Nanobody mutations against a Methanosarcina RNA-binding protein

The target is an RNA-binding protein from Methanosarcina: MPIETYLIKVAETATALQVQGILKAVLGSGGRIEMVAGRTIIASLDSSSAEIVRKTQGVALAGGINFRGRKVPKIVKKVSDEKQAGS

The starting nanobody, numbered sequentially rather than by an antibody scheme, is: DVQLVESGGGLVQAGGSLRLSCAASGFTSSDRVSYWGRQAPGKGREWVSGIFLSSGETYYASSVKGRFTISRDNAKNTLYLQMNNLKPEDTALYYCATIAIDTGPGVTLSLYWGQGTQVTVSS

Predicted complex (target, then binder):
């Protein structure tokens, strides 16, 4: 099965255990987590693994995305304290 | 503030071993998934090994399974990667990363990275 990039949206109501379950489904299938921001996970998966993830509790959607010619924005949250307003 | 600081990289001959450490500070959530990734020159990032900090459950990329062991010391807030039987293809910048799961008003995931520690395996 070809490896493709998927956008996985976590439901706003998901519990921490459900989020861990989603990440486990991605990692346990041999997938790679490329980015995480808010409720969005960008992962590299084959289609059968993506189907398992789509059916995991707490997933609002999981769909393939086209990276042709585009760079995915990098996660810029390195060790930093610039989140002062959100304390 | 969140900090992830890697150490333990270096130059090693093929077949050798290294132990990487990642010291974490500033996290307010205990619901975290931590992992090691690596990036070889001119290549994309590769996920190496991960651990769910609450349960201790571990996962490995197929290229390192059986050779690398991820572990943690929750009291020291430190993640480790024991790398045995190193191969030249393991040469890369190794970085630790943590996904923090915040279930305040709604779910929010945040990904944090360290700056990395270089591992060079000579043949």
């Amino acid at each position: 099965m070809p490896i493709e990039t998927y956008l996985i949206k976590v439901a706003e109501t998901a519990t921490a255990l459900q989020v861990q379950g989603i990440l486990k489904a991605v990692l346990g299938s041999g997938g790679r987590i490329e980015m995480v921001a808010g409720r969005t996970i960008i992962a590299s998966l084959d289609s059968s693994s993506a189907e398992i993830v789509r059916k995991t509790q707490g997933v609002a959607l999981a769909g393939g995305i086209n990276f042709r010619g585009r760079k995915v924005p990098k996660i810029v949250k390195k060790v930093s304290d610039e989140k002062q307003a959100g304390s | 503030d969140v900090q992830l600081v890697e150490s333990g990289g270096g130059l090693v001959q093929a077949g050798g071993s290294l132990r990487l450490s990642c010291a974490a500070s500033g996290f307010t959530s205990s619901d975290r998934v931590s992992y090691w990734g690596r990036q070889a020159p001119g290549k994309g990032r590769e996920w190496v090994s991960g651990i769910f900090l609450s349960s201790g459950e571990t996962y490995y990329a197929s290229s390192v399974k059986g050779r690398f062991t991820i572990s943690r010391d929750n009291a020291k807030n430190t993640l480790y990667l024991q790398m045995n039987n190193l191969k030249p293809e393991d040469t890369a910048l190794y970085y630790c990363a943590t996904i923090a799961i915040d279930t305040g008003p709604g779910v929010t995931l945040s990904l944090y990275w360290g700056q990395g520690t270089q591992v060079t395996v000579s043949s």

All structures and binding changes here are computed predictions, not lab measurements.

Candidate 1 makes E57D+L109I+L111Q in the starting nanobody, where E57 forms a salt bridge with target K24, L109 lies against target V19, V36 and I41, and L111 covers target M35 and V36. Introducing these mutations increases predicted affinity, so this becomes the parent, the design that further mutations build on. D57 keeps the salt bridge, I109 also reaches target V10, and Q111 hydrogen bonds to the backbone of target V36. Either new contact may help, but neither is tested separately.

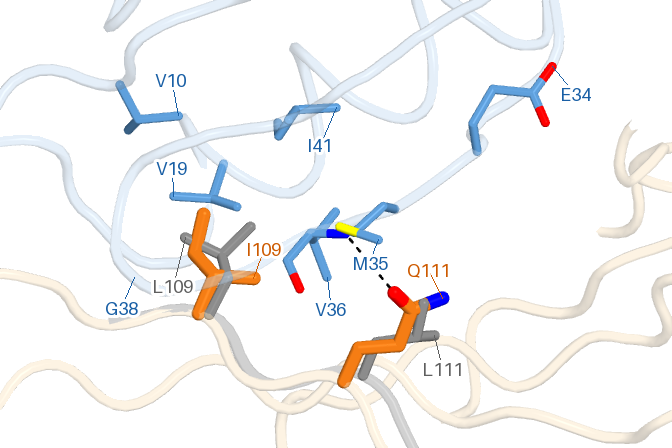
L109I+L111Q near target V10, V19, V36 and I41, with old side chains gray, new ones orange and target residues blue. In every panel, a dashed line is a polar contact in that particular model; the description keeps to bonds found in a majority of the models.

Candidate 2 is F52P+I109L+Q111L. It replaces F52, which rests on target Q20, L23, K24 and L27, and restores both leucines beside target V36. The predicted binding call is much weaker than the parent. No reliable pose emerges. Proline probably cannot cover the target helix as the ring does, though the reversions may contribute.

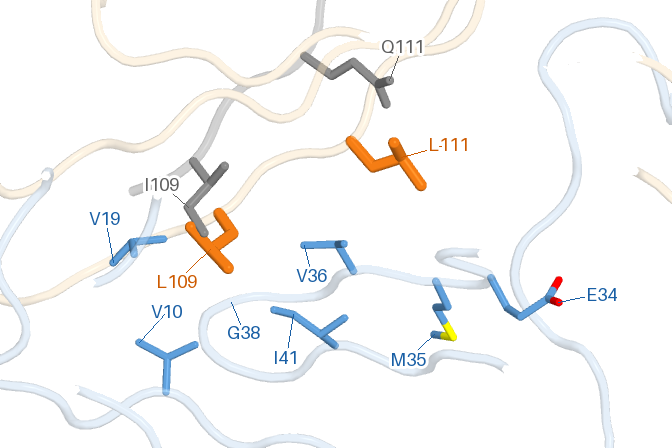
I109L+Q111L beside target V19, M35, V36 and I41.

Candidate 3 is F52W alone, enlarging the ring that spans target Q20, L23, K24 and L27. The takeaway is that predicted binding deteriorates. The pose shifts, and W52 reaches only L23 and K24, suggesting that the larger ring fits this stretch of helix less well.

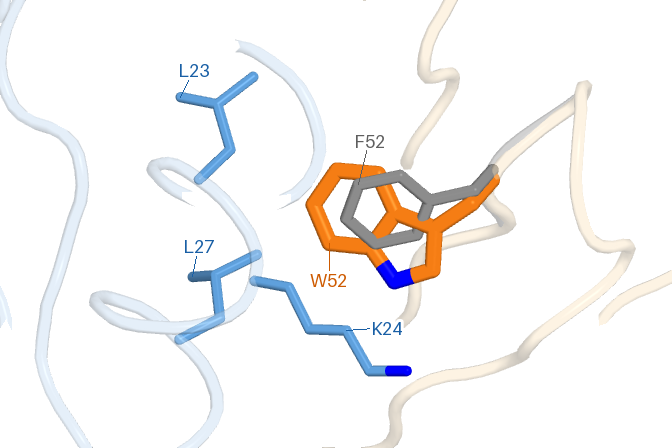
F52W near target L23, K24 and L27, with the parent overlaid on the new pose.

Candidate 4, Q111F, replaces the glutamine that hydrogen bonds to the backbone of target V36. Modelled binding after this mutation deteriorates sharply. The nanobody cannot be placed with confidence. A phenyl ring cannot make that hydrogen bond, and its bulk may also crowd the target strand.

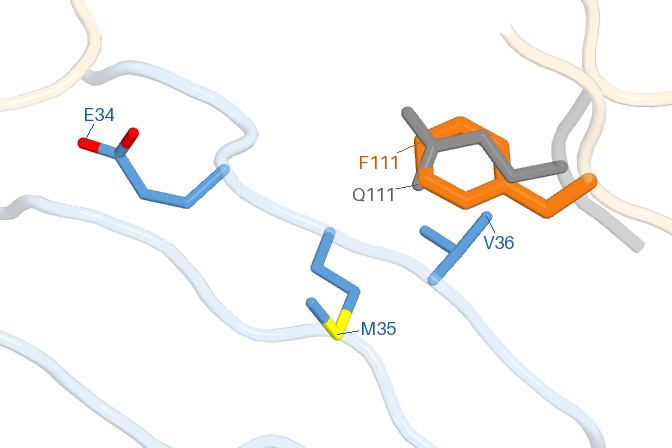
Q111F overlaid on the parent's pose, beside target E34, M35 and V36.

Candidate 5, I101S, changes a CDR3 residue lying against target A16 and V19. Introducing serine greatly decreases predicted affinity. S101 touches only A16, and binder Y59 loses contact with target K24. A small polar side chain probably leaves this nonpolar part of the helix poorly covered.

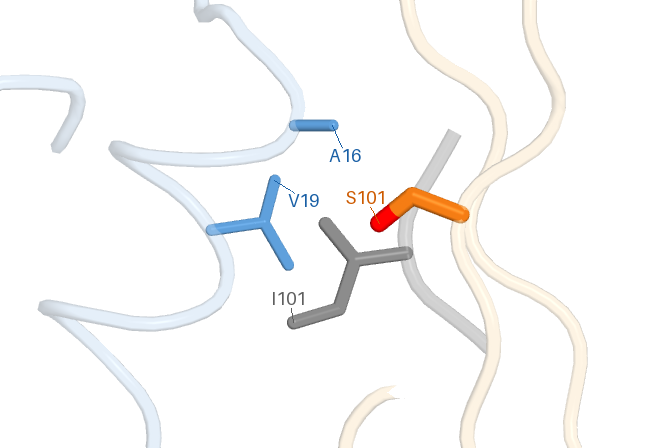
I101S near target A16 and V19, with the parent overlaid on the new pose.

Candidate 6 is D57Q+I109Y. In the parent, D57 pairs with target K24, and I109 sits among target V10, V19, V36 and I41. The computed call is weaker binding than the parent. The nanobody docks differently, with Q57 on target A37, and Y109 against target L7, L61 and G63 and hydrogen bonded to the G64 backbone. Tyrosine may be too large for the original site, but the lost charge could also matter.

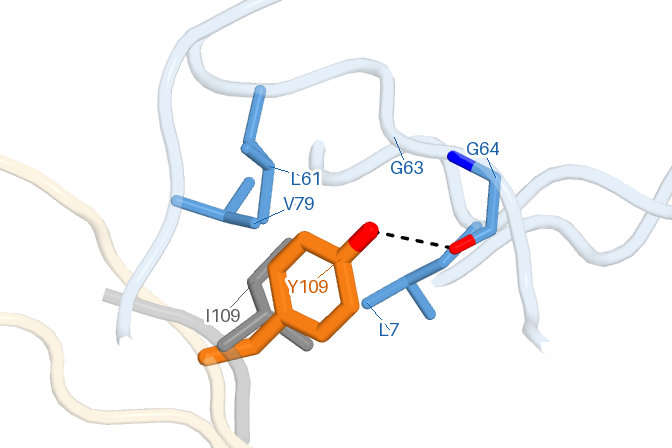
I109Y near target L7, L61, G63 and G64, with the parent overlaid on the new pose.

Candidate 7 is S54D+T103S. S54 in CDR2 only grazes target Q20, while T103 in CDR3 rests on target A16. The upshot is that predicted binding improves, and this becomes the parent. D54 hydrogen bonds to Q20, while S103 has little contact with A16. Binder I99 also gains contact with target I33, and binder V107 with target V19. Aspartate's longer reach is a plausible reason, though T103S may share the credit.

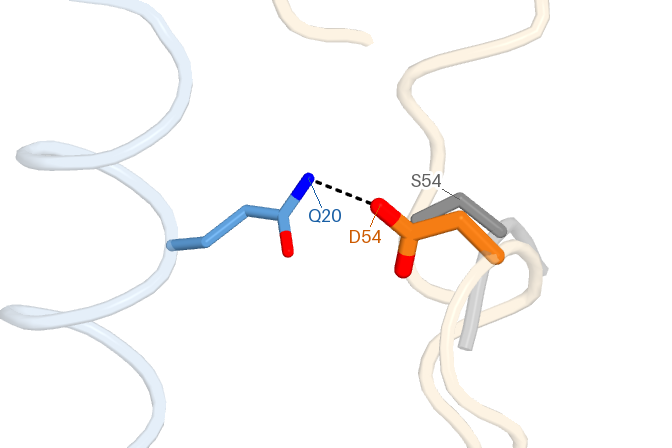
S54D beside target Q20.

Candidate 8, I99F+I109L, changes two CDR3 residues: I99 touches target I33 and V36, and I109 touches target V19, V36, G38 and I41. Predicted binding after the pair falls steeply. F99 keeps the same partners and L109 reaches target L23, but the pose shifts. Binder D31 loses its hydrogen bond to target Q20, and binder F52 and I101 lose target L27 and Q20, respectively. The altered side chains may lever the nanobody away from the helix.

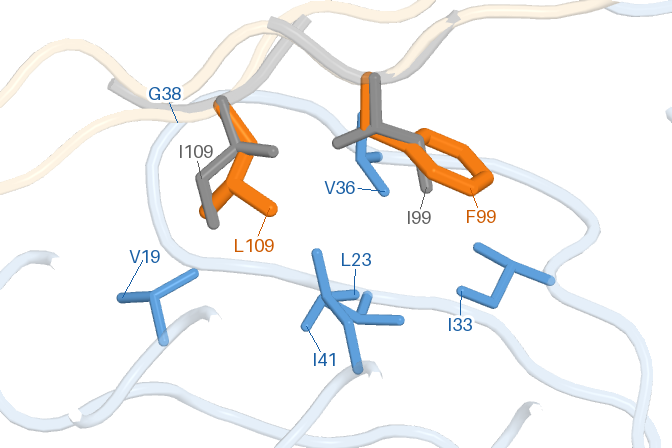
I99F+I109L near target V19, L23, I33 and V36, with the parent overlaid on the new pose.

Candidate 9 is V33I+Y59F+S110R. Binder V33 and S110 just brush target L23 and V36, respectively, and Y59 lies on target L27 and G28. Introducing all three greatly decreases predicted affinity. There is no dependable pose, so contacts cannot show which mutation is responsible.

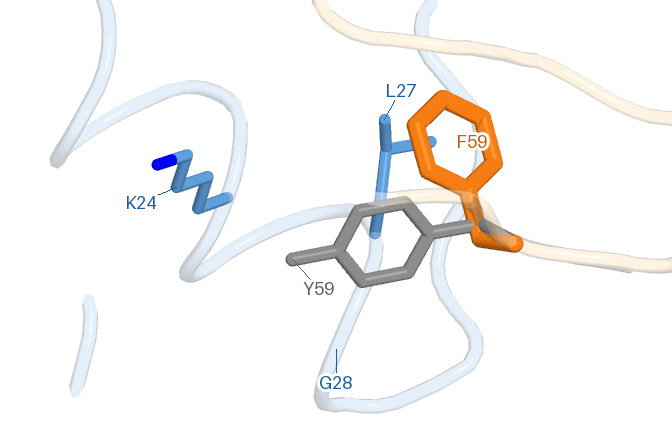
Y59F overlaid on the parent's pose, beside target K24, L27 and G28.

Candidate 10 is V33L alone, at the CDR1 position that scarcely reaches target L23. The predicted call is improved binding, and this becomes the parent. L33 packs against both L23 and L27 of the target, while binder F52 gives up L27. Leucine's extra carbon appears to fill a nonpolar gap that valine leaves open.

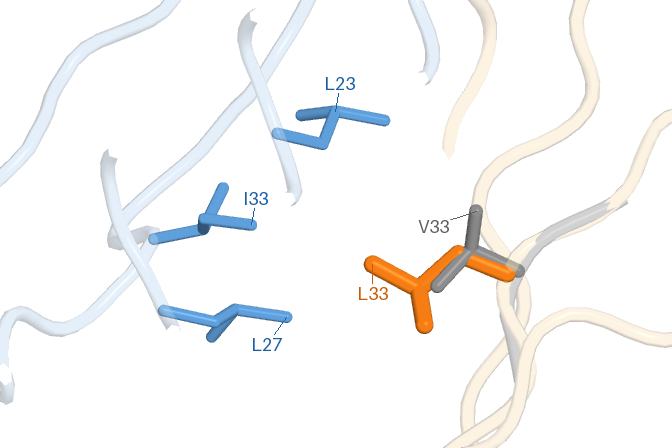
V33L near target L23, L27 and I33.

Candidate 11, Y59L, replaces the CDR2 ring lying across target K24, L27 and G28. The takeaway here is that computed binding weakens. L59 retains only L27. A flat ring probably covers the helix around G28, which has no side chain, better than a shorter, branched group does.

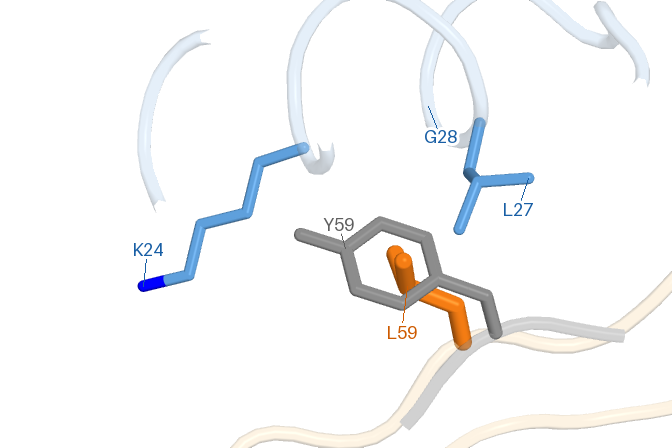
Y59L beside target K24, L27 and G28.

Candidate 12 is I101Y+G106K+I109V. I101 contacts target A16, V19 and Q20, G106 skims target E12 and R39, and I109 contacts target V19, V36 and I41. Modelled binding after these mutations deteriorates. Y101 adds target L23 and a hydrogen bond to Q20, and K106 forms a salt bridge with E12. However, V109 loses V19 and I41, and binder D31 loses its bond to Q20. The new contacts may not make up for those losses.

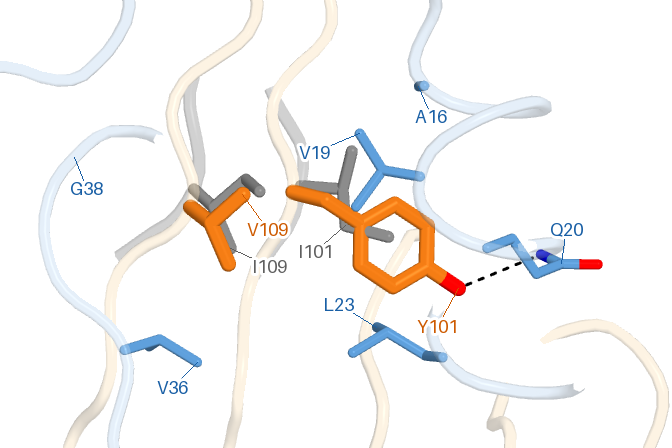
I101Y+I109V near target V19, Q20, L23 and V36, with the parent overlaid on the new pose.

Candidate 13, T108Y, changes a CDR3 residue in marginal contact with target G38 and R39. Introducing tyrosine leaves predicted affinity about unchanged, and the parent is kept. Y108 rests on G38, a contact that is probably too peripheral to add much.

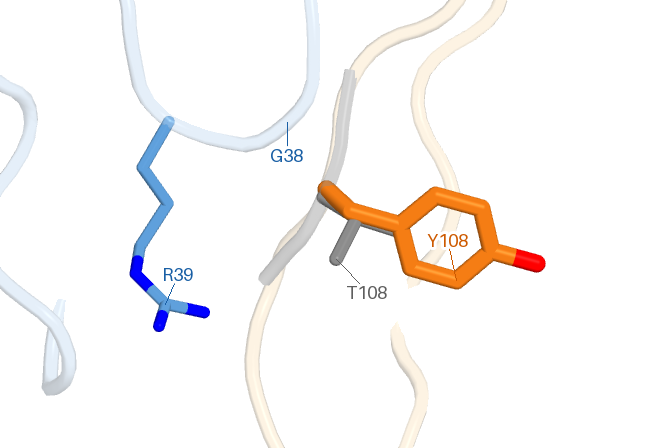
T108Y beside target G38 and R39.

Candidate 14, Y59G, removes the side chain that covers target K24, L27 and G28. Relative to the parent, the computed call is far weaker binding. No trustworthy pose is found. Together with the milder loss from Y59L, this suggests that binding depends on how much of the helix position 59 covers, though glycine may also loosen the backbone.

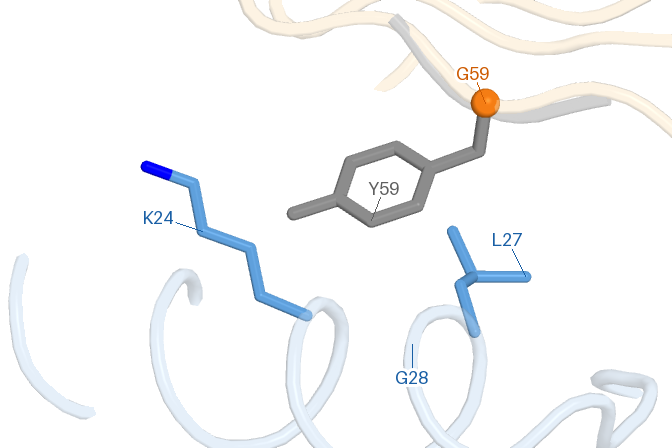
Y59G overlaid on the parent's pose, near target K24, L27 and G28.

Candidate 15 is L33R+G106L. L33 sits against target L23 and L27, and G106 lightly touches target E12 and R39. The upshot is a large drop in predicted binding. The nanobody's placement is uncertain. A long, charged side chain facing two leucines is a likely cause, although G106L could also strain the loop.

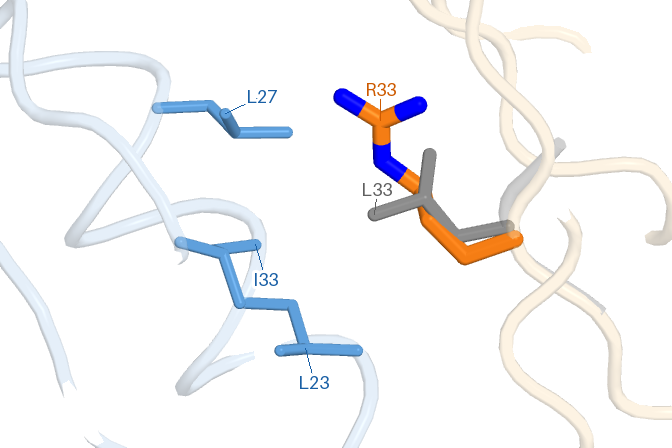
L33R overlaid on the parent's pose, near target L23, L27 and I33.

Candidate 16, L33N+T108E, changes the same leucine on target L23 and L27, along with the threonine bordering target G38 and R39. Predicted binding after this pair deteriorates severely. No clear pose results. Asparagine is close to leucine in size, so its polarity may be the problem, but an effect of E108 cannot be excluded.

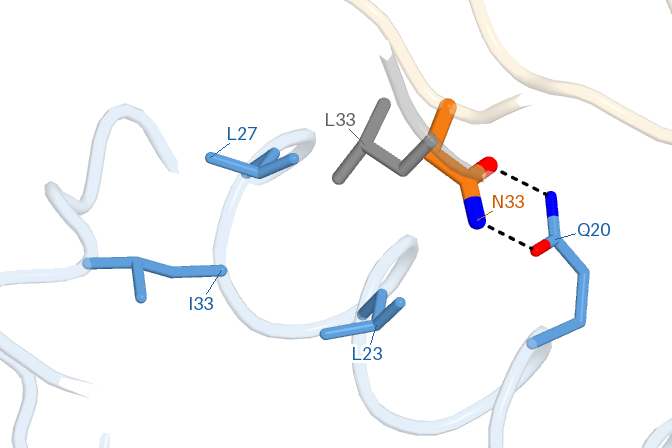
L33N near target Q20, L23, L27 and I33.

Candidate 17 is F52Q+Q111I. F52 covers target Q20, L23 and K24, and Q111 bonds to the backbone of target V36. Introducing both mutations greatly lowers expected affinity. The pose is too uncertain to give contacts. The pair removes an aromatic surface and a side-chain hydrogen bond, and either loss could account for the result.

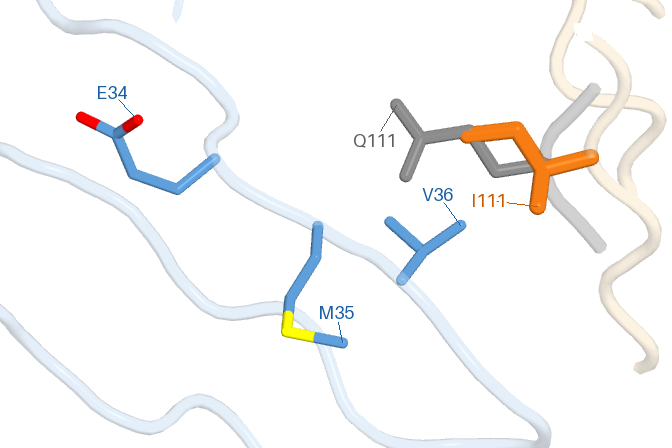
Q111I overlaid on the parent's pose, beside target E34, M35 and V36.

Candidate 18 is D31Q+Y59F. D31 in CDR1 hydrogen bonds to target Q20, and Y59 lies over target K24, L27 and G28. The predicted binding call is about level with the parent, which is kept. Q31 preserves the hydrogen bond and adds target A16, while F59 keeps all of tyrosine's partners. The hydroxyl therefore seems dispensable, making Y59F a less likely cause of the loss in candidate 9.

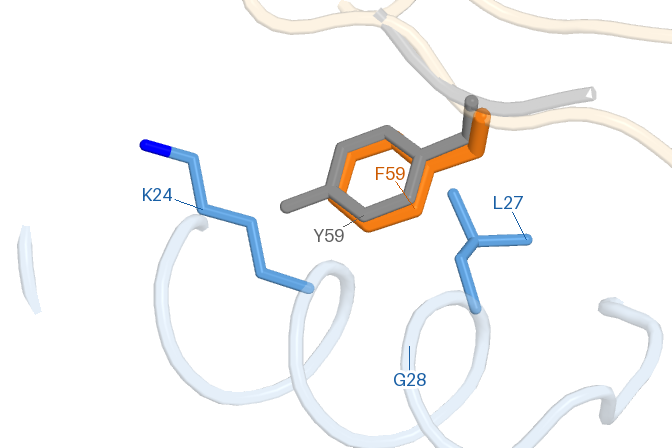
Y59F beside target K24, L27 and G28.

Candidate 19, L33E+T108I, replaces the leucine against target L23 and L27 and the threonine that grazes target G38 and R39. The takeaway is that modelled binding deteriorates greatly. The complex has no well-defined pose. Burying a carboxylate against leucines is probably costly, in line with the other polar replacements at position 33, though each comes with a second mutation.

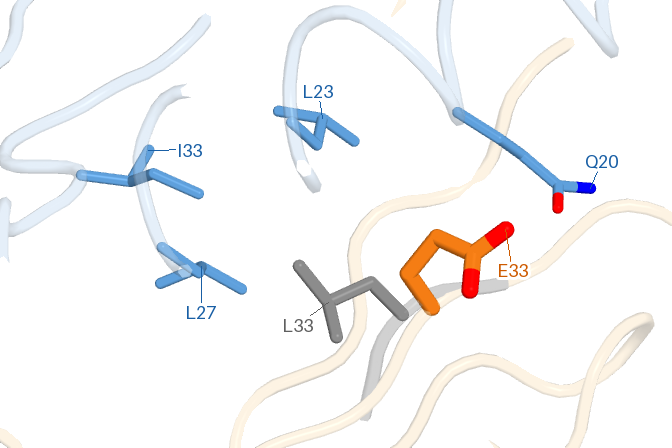
L33E overlaid on the parent's pose, near target Q20, L23, L27 and I33.

The best design overall is candidate 10, which carries V33L+S54D+E57D+T103S+L109I+L111Q and is predicted to bind far better than the start, with a confidently modelled interface. Its sequence is: DVQLVESGGGLVQAGGSLRLSCAASGFTSSDRLSYWGRQAPGKGREWVSGIFLDSGDTYYASSVKGRFTISRDNAKNTLYLQMNNLKPEDTALYYCATIAIDSGPGVTISQYWGQGTQVTVSS

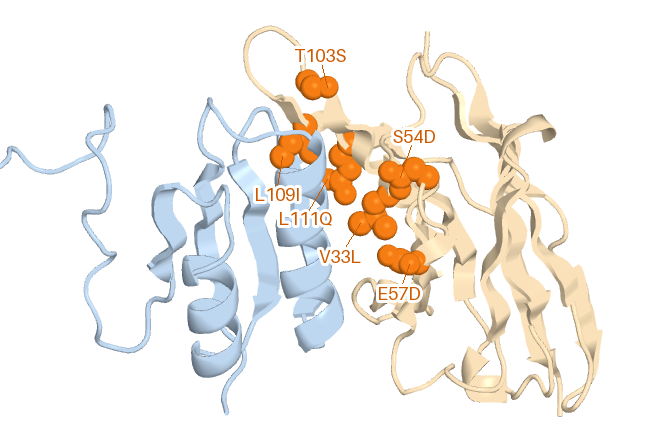
The final complex, with the target pale blue, the nanobody pale orange and side chains that differ from the start as orange spheres.

The predictions favor a binder that covers the target helix from A16 to G28, and the neighboring strands, with closely fitted nonpolar side chains. Along the helix, that means leucine at binder position 33 against target L23 and L27, phenylalanine at 52, tyrosine or probably phenylalanine at 59, and isoleucine at 101 against target A16 and V19. Toward the strands, isoleucines at 99 and 109 together cover target I33, V36 and I41, though neither position is varied alone. Binder W47 and V107 also pack against the target, but alternatives are untested.

Around this core, the favored design places polar groups opposite specific partners: binder D31 and D54 at target Q20, D57 at target K24, and Q111 at the backbone of target V36. Glutamine appears acceptable at 31 and tyrosine at 108, without a gain.

The predictions disfavor trimming the side chains at 59 or 101, enlarging 52 to tryptophan, and putting phenylalanine at 111. Combined mutations also argue, less directly, against polar or charged residues at 33 and aromatic bulk at 99 or 109. Extra contacts bring no predicted benefit in the candidates where the pose moves or the packing at 109 shrinks.